Client: The target is the ribonuclease P protein component: MRRIGNTPILKENEIKRVFENPKRISSDSFILLYKDGKEKKVAFTVKKGNYRTIVERNRMKRILRKLFVENESEFDKNLNYVFIANRKILTKDIEKLKEEFSDIVKKVKEV
The starting nanobody is: QVQLVESGGGSVQAGGSLRLSCAASGNTSSIKNMGWFRQGPGKEREGVASISRSNGRTYYTDSVKGRFTISQDNAKNTIYLQMNSLKPEDTAMYFCAGDDLPVNLHDDANWMDYWGRGTQVTVSS

Backbone model:
Amino acid sequence: MRRIGNTPILKENEIKRVFENPKRISSDSFILLYKDGKEKKVAFTVKKGNYRTIVERNRMKRILRKLFVENESEFDKNLNYVFIANRKILTKDIEKLKEEFSDIVKKVKEV
Amino acid sequence: QVQLVESGGGSVQAGGSLRLSCAASGNTSSIKNMGWFRQGPGKEREGVASISRSNGRTYYTDSVKGRFTISQDNAKNTIYLQMNSLKPEDTAMYFCAGDDLPVNLHDDANWMDYWGRGTQVTVSS
């Protein structure tokens, strides 16, 4: 089973299910989509039009995964999470990205 | 590559009506949501109305509910905005926008991928 940290990664069909009328928390740099699930699982995506090369796509995903792992324990519900990153994360200050991600974490804990 | 072209703007007296059109061309299969934003003099760009192309679900900002109707013709890759009971405060440049997101962000210009050049709507008292 593929994992990021201690969290299983969503399979393609599970991601598609999340896209069907998900709940949403958004910010300037990130969108978090989520739906009830049997267990905590995660996926990381970037918008197709938000990167120019596979290198940029992989770097955007790496930034997302790092932010998630740093906050992994705060996602304590049996939800299926899909993160979407905006290309601006490639040029934003990492401390601002951490603050923005932390605000999303606070909001999702309140649901 | 996607191109959005607006038409139908113009001048009208308060209480009047206008119908805006936005035709999409190019790689239109990538567009999942289309809608309208507007920017009045000295104001920030704001969402007006949006439609999810797959299921026809619509979204409106509160100030236009009951007066404006968004619709689509997917065969022509075109959306329309029927604007009734126009008020001077509706005066703005109206922009067509589109994105490929799996959810509709009708109120967030930051996440739109495609923009038209805009069409001016002027409502005189």
């Amino acid at each position: 089973m593929r994992r990021i940290g201690n969290t299983p990664i969503l399979k393609e069909n599970e991601i598609k299910r999340v896209f069907e009328n998900p709940k949403r928390i958004s910010s300037d740099s990130f969108i978090l989509l989520y739906k009830d699930g049997k267990e905590k699982k995660v996926a990381f995506t970037v918008k197709k039009g938000n990167y120019r090369t596979i290198v940029e796509r992989n770097r955007m995903k790496r930034i997302l995964r790092k932010l998630f792992v740093e906050n992994e324990s705060e996602f304590d519900k049996n939800l299926n999470y899909v993160f979407i990153a905006n290309r601006k994360i490639l040029t934003k200050d990492i401390e601002k990205l951490k603050e923005e991600f932390s605000d999303i974490v606070k909001k999702v804990k309140e649901v | 590559q996607v191109q959005l072209v607006e038409s139908g703007g113009g001048s009208v007296q308060a209480g009047g009506s206008l119908r805006l059109s936005c035709a999409a061309s190019g790689n239109t299969s990538s567009i999942k949501n289309m809608g309208w934003f507007r920017q009045g003099p000295g104001k920030e760009r704001e969402g007006v109305a949006s439609i999810s192309r797959s299921n026809g679900r619509t979204y409106y900002t509160d100030s236009v509910k009951g007066r404006f109707t968004i619709s689509q013709d997917n065969a022509k890759n075109t959306i329309y905005l029927q604007m009734n009971s126009l008020k001077p405060e509706d005066t703005a440049m109206y922009f067509c926008a589109g994105d490929d997101l799996p959810v509709n962000l009708h109120d967030d210009a930051n996440w739109m991928d495609y923009w038209g050049r805009g069409t001016q709507v002027t409502v005189s008292s």

Consultant: All structures and binding changes here are computed, and none is confirmed by measurement.

Client: Numbering sequentially along each chain, what does swapping the nanobody's D to Y at position 100 do?

Consultant: D100, in CDR3, forms a salt bridge with the target's K47. The mutant ranks far worse than the start, and no reliable pose emerges. Losing the charge and adding a bulky ring may both hurt.

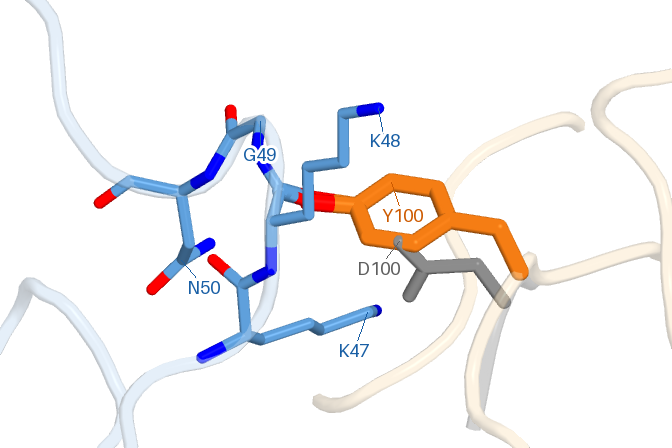
D to Y at position 100 near target K47, K48, G49 and N50, with the old side chain gray, the new one orange and target residues blue. In every panel, a dashed line is a polar contact in that particular model; some don't hold up in repeat predictions, and the text doesn't count them.

Client: And R to K at position 57?

Consultant: This CDR2 arginine grazes the target's N21. Predicted binding is essentially unchanged. Lysine keeps the charge and the glancing contact, so the start remains the incumbent.

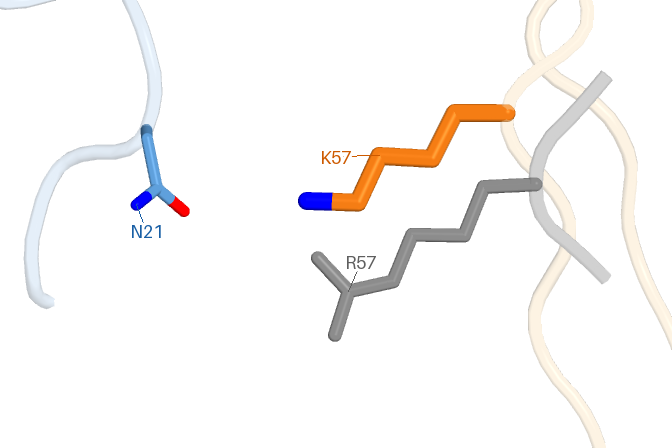
R to K at position 57, beside target N21.

Client: What about S to I at position 52?

Consultant: S52, also in CDR2, has no lasting target contact. The mutant ranks about level and is not kept. Isoleucine makes no contact either, though others shift: the salt bridge to target K47, for instance, passes from the binder's D100 to D99.

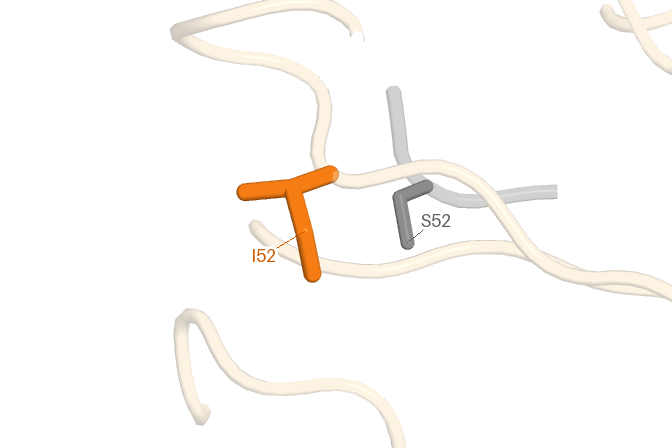
S to I at position 52, with no target residue close enough to draw.

Client: Take V to I at position 103 with D to L at position 108.

Consultant: In CDR3, V103 rests on the target's P22 and L33, while D108 brushes its S26. Predicted binding is improved, making this the incumbent. I103 additionally reaches target F19, and L108 lies against target R24, S26 and I31, although neighbouring binder residues give up some packing. Better coverage of a largely nonpolar surface probably helps, but neither swap can be credited alone.

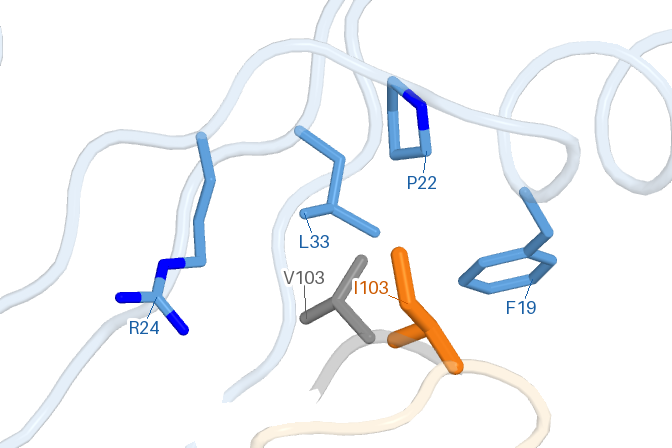
V to I at position 103, with target F19, P22, R24 and L33.

Client: How does L to Q at position 101 fare?

Consultant: L101, in CDR3, leans on the target's K47. Computed binding drops sharply. Glutamine still lies against that lysine, but the binder's I103 loses target P22. A polar amide probably suits the lysine's hydrocarbon stem and nearby target I84 poorly.

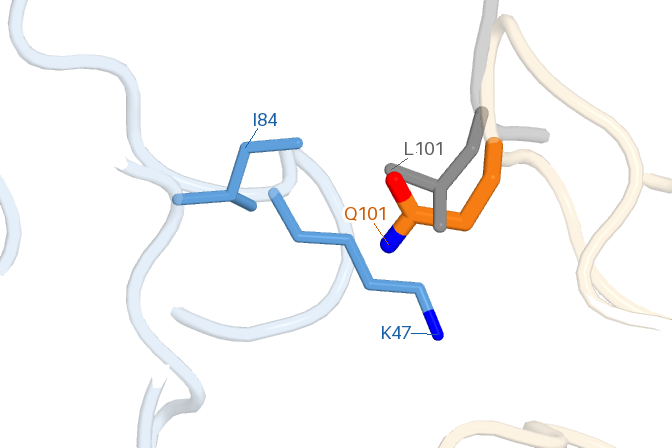
L to Q at position 101, with target K47 and I84.

Client: Suppose I to F at position 103, N to D at position 110 and D to N at position 113.

Consultant: All lie in CDR3. I103 covers target F19, P22 and L33, N110 hydrogen-bonds to target D28, and D113 pairs with target K47. This mutant ranks lower. F103 loses steady contact, D110 gains a salt bridge to target K88 but sits near the like charge of D28, and N113 trades its salt bridge for hydrogen bonds to K47 and the target's K48 backbone. Any of these could contribute.

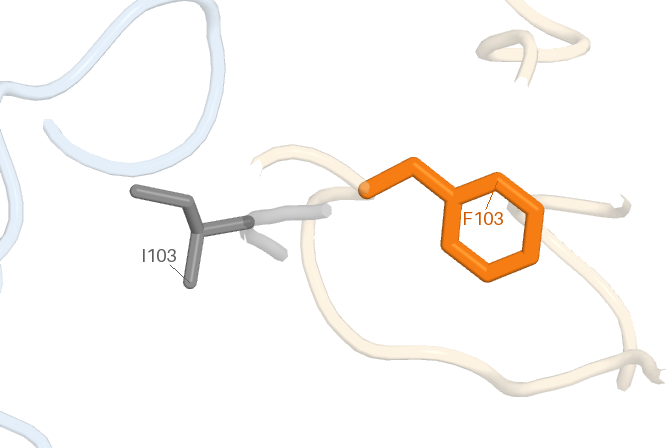
I to F at position 103, with the old binder laid onto the new pose and no target residue close enough to draw.

Client: What of N to L at position 33, D to E at position 100 and M to I at position 112?

Consultant: The binder's N33, in CDR1, and M112, in CDR3, make no steady target contact, while D100 pairs with target K47. Computed binding goes up, and this becomes the incumbent. E100 lies along target K47 and K48 and hydrogen-bonds to the backbone of K48 and G49. The binder's D99 takes over the salt bridge, and its W111 gains a backbone hydrogen bond to K47. Glutamate's extra reach is a plausible cause, though the other swaps, still without contacts, may help indirectly.

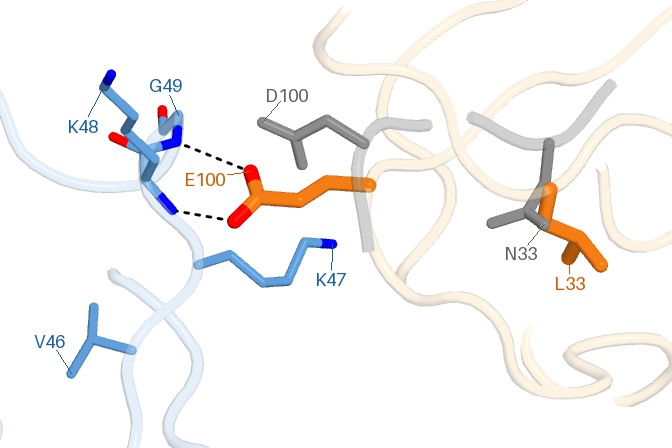
D to E at position 100 and N to L at position 33, with target V46, K47, K48 and G49.

Client: Consider I to F at position 103, D to Y at position 107 and L to D at position 108.

Consultant: I103 sits on target F19, P22 and L33, D107 forms a salt bridge with target R24, and L108 covers target R24, S26 and I31. Predicted binding is greatly reduced, with no dependable pose. Disturbing two nonpolar contacts and a charge pair together may be too much.

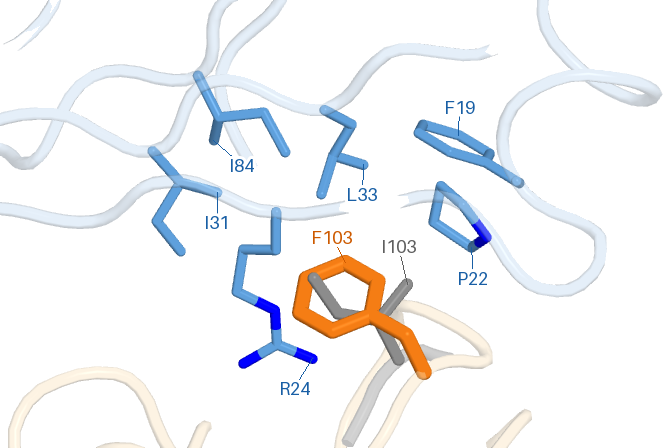
I to F at position 103, with target F19, P22, R24, I31, L33 and I84.

Client: And L to N at position 101, D to K at position 107 and D to Q at position 113?

Consultant: L101 now touches target K47 and I84, and the aspartates pair with target R24 and K47 respectively. The mutant ranks far lower and cannot be placed with confidence. It removes two acids facing basic residues, and K107 could repel R24.

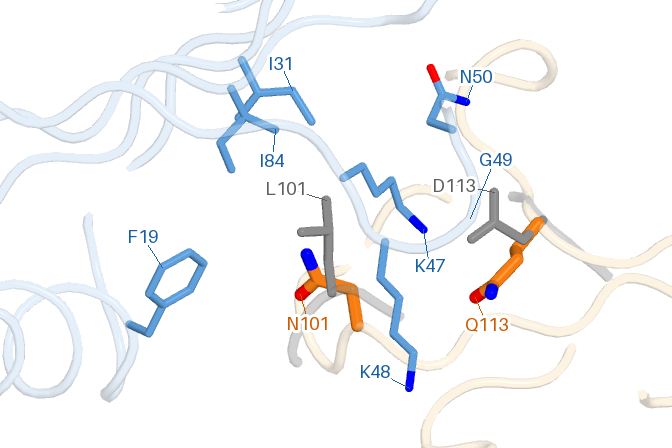
L to N at position 101 and D to Q at position 113, with target residues including K47 and I84.

Client: How about L to I at position 105 with D to S at position 107?

Consultant: L105, in CDR3, skims target R24 and I31, while D107 pairs with that arginine. Computed binding goes down steeply. I105 brushes only R24, and S107 hydrogen-bonds to it. The lost charge pair is a likely cost, though isoleucine's different branching may matter too.

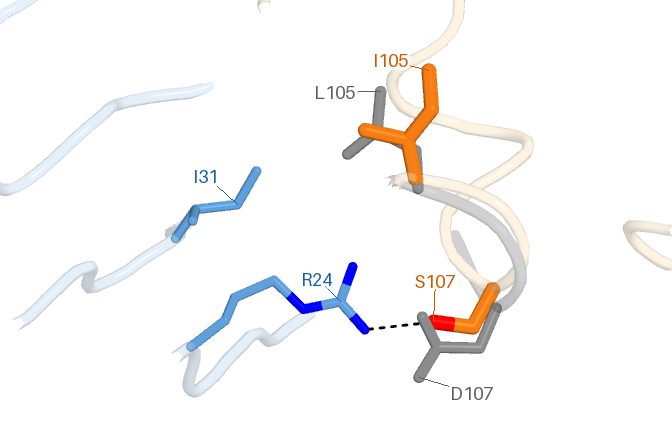
D to S at position 107 and L to I at position 105, with target R24 and I31.

Client: What happens with I to F at position 103 and N to I at position 110?

Consultant: I103 contacts target F19, P22 and L33, and N110 hydrogen-bonds to target D28. The pair ranks much worse, leaving the pose uncertain. Isoleucine cannot make that hydrogen bond, and phenylalanine may be too bulky, though it never appears alone.

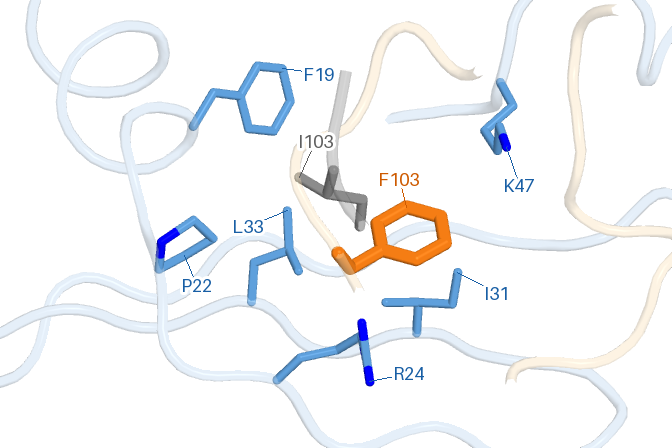
I to F at position 103, with target residues including F19, P22 and L33.

Client: Take L to I at position 101, P to L at position 102 and D to E at position 113.

Consultant: L101 meets target K47 and I84, P102 rests on target F19, and D113 pairs with K47. Predicted binding is heavily reduced, and no trustworthy pose results. Charge and nonpolar character are preserved, so shape probably matters, perhaps through proline's restraint on the loop.

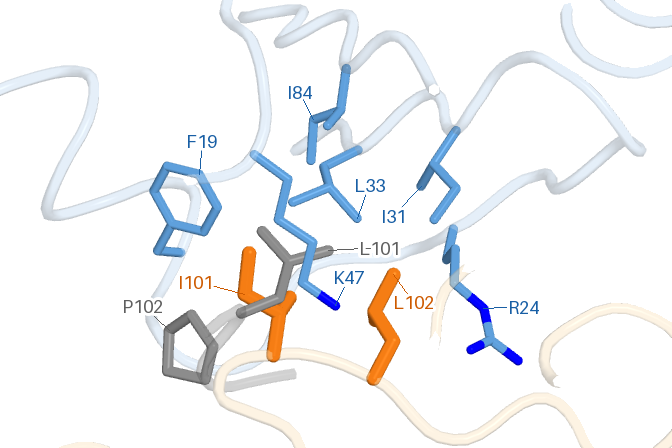
L to I at position 101 and P to L at position 102, with target residues including F19, K47 and I84.

Client: And R to F at position 57 with L to D at position 101?

Consultant: R57 now lies against target N21, and L101 against target K47 and I84. This mutant ranks far below the incumbent, without a settled pose. A charge beside I84 may be costly, consistent with the glutamine result, but the swap at 57 could contribute.

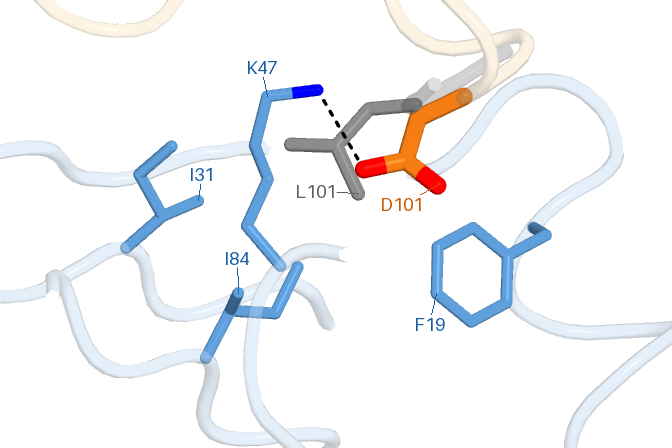
L to D at position 101, with target F19, I31, K47 and I84.

Client: Suppose K to Y at position 32, L to N at position 33 and E to D at position 100.

Consultant: The binder's K32 and L33, in CDR1, lack steady contacts, while E100 engages target K47, K48 and G49. Computed binding falls a long way, with no credible pose. Two swaps undo part of an earlier gain, and the shorter acid may reach the target backbone less well.

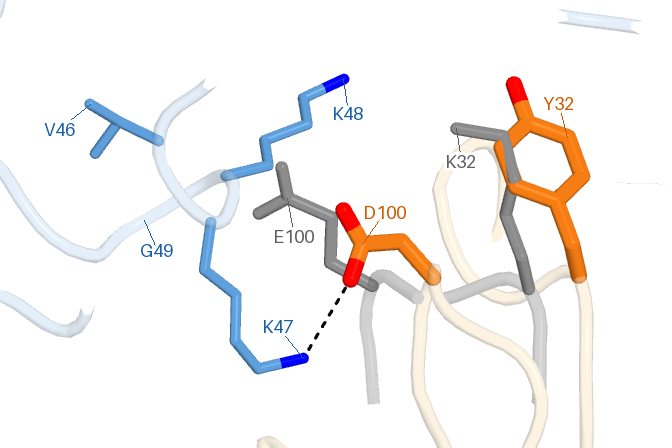
E to D at position 100 and K to Y at position 32, with target V46, K47, K48 and G49.

Client: What about K to Y at position 32, E to D at position 100 and L to E at position 108?

Consultant: K32 has no steady partner, E100 engages target K47 through G49, and L108 covers target R24, S26 and I31. The mutant ranks much lower. Y32 reaches target F19, but D100 keeps only its bond to the K48 backbone, E108 merely grazes R24 and S26, and the binder's I103 loses target P22. Thinner contact at both sites probably explains it.

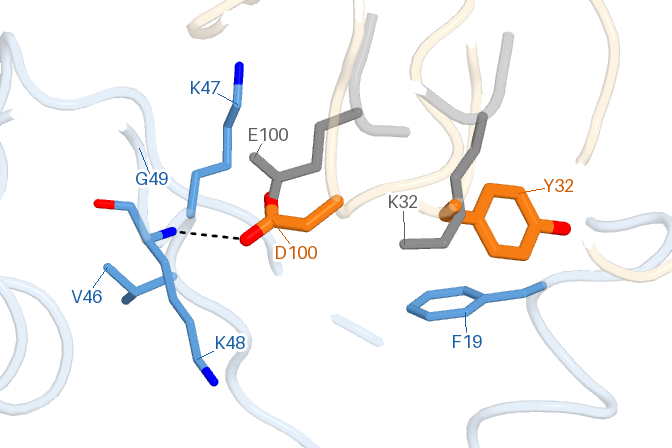
E to D at position 100 and K to Y at position 32, with target F19, V46, K47, K48 and G49.

Client: How does S to I at position 52 do on the present incumbent?

Consultant: S52 still has no lasting target contact. This time predicted binding is improved, and the mutant becomes the incumbent. Isoleucine makes no steady contact either, so contacts do not explain the gain. Since the swap was neutral earlier, its effect seems to depend on the surrounding sequence.

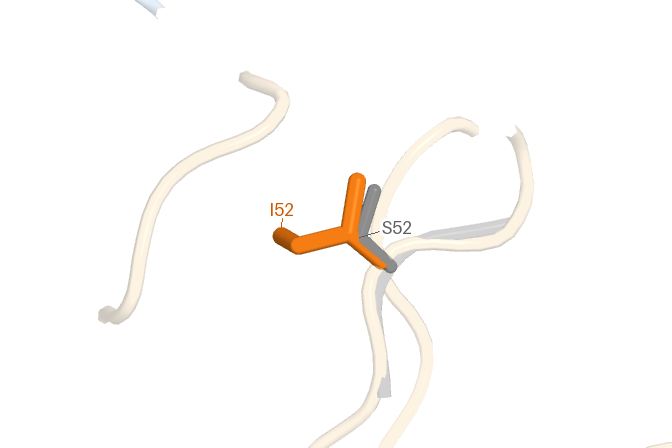
S to I at position 52, with no target residue near enough to show.

Client: And D to E at position 99?

Consultant: D99, in CDR3, forms a salt bridge with target K47. The mutant ranks worse. E99 keeps the bridge and adds packing, while the binder's R57 and D113 gain hydrogen bonds to target N21 and N50. These contacts do not account for the decline; the longer side chain may strain the loop.

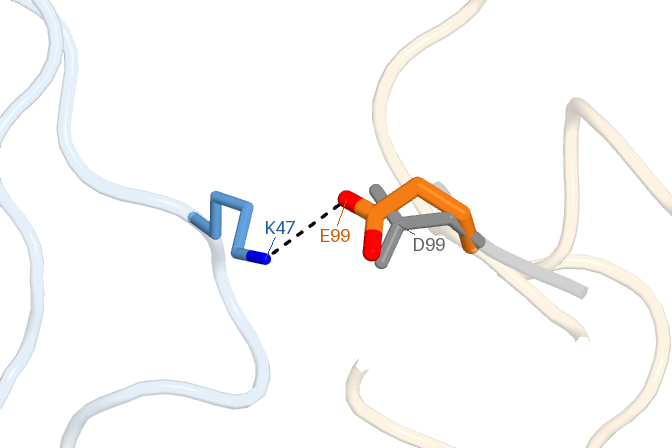
D to E at position 99, beside target K47.

Client: Consider L to Q at position 105 with D to N at position 113.

Consultant: L105 lightly touches target R24 and I31, and D113 pairs with target K47. Predicted binding is strongly reduced. Q105 only skims R24 and K47, and N113 only K47 and target N50. Losing the salt bridge, the nonpolar leucine, or both is the likely cause.

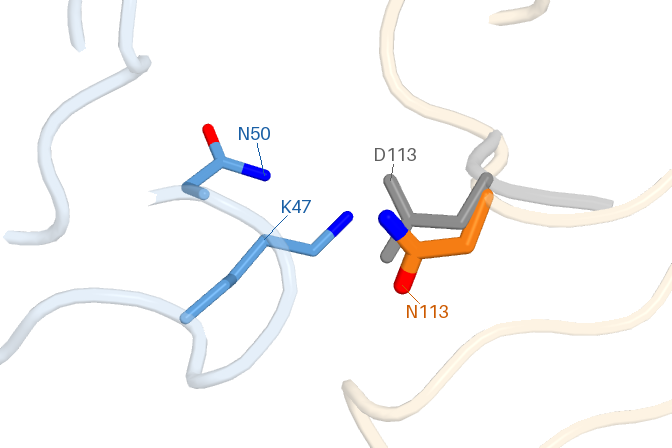
D to N at position 113, with target K47 and N50.

Client: What of K to Y at position 32 with A to P at position 109?

Consultant: Neither K32 nor CDR3's A109 holds a target contact. Computed binding stays about the same, so the incumbent stands. Neither new residue engages the target, though the binder's D113 gains a hydrogen bond to target N50. This suggests Y32 was not the main problem in earlier mutants.

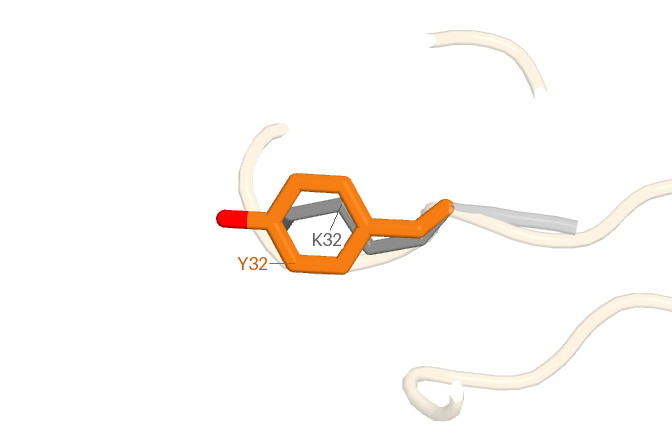
K to Y at position 32, with no target residue close enough to draw.

Client: Which design is best overall?

Consultant: The incumbent, which ranks far better than the start and has a confidently predicted interface. It carries L33, I52, E100, I103, L108 and I112: QVQLVESGGGSVQAGGSLRLSCAASGNTSSIKLMGWFRQGPGKEREGVASIIRSNGRTYYTDSVKGRFTISQDNAKNTIYLQMNSLKPEDTAMYFCAGDELPINLHDLANWIDYWGRGTQVTVSS

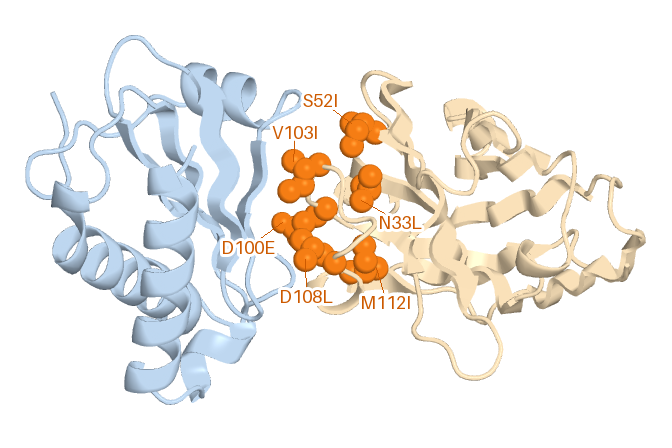
The whole final complex, with the target pale blue, the binder pale orange and side chains that differ from the start as orange spheres.

Client: So what does this target want from a binder?

Consultant: The predictions favor a CDR3 that combines fitted nonpolar side chains with well-placed acids. The binder's L101, P102, I103 and L108 cover the target's F19, P22, I31, L33 and I84. Its W111, never swapped, lies against target S29 through I31 and I84 through N86.

Around these, the favored design has aspartates at 99 and 113 for target K47, another at 107 for target R24, glutamate at 100 for the target's K48 and G49 backbone, and asparagine at 110 for target D28. Away from the target, isoleucine at 52 helps in the improved background.

The predictions argue against a polar residue at 101, a longer acid at 99 and tyrosine at 100. With less certainty, because those swaps come in groups, they also disfavor phenylalanine at 103, an acid at 108, shortening E100 and removing the charge at 107 or 113.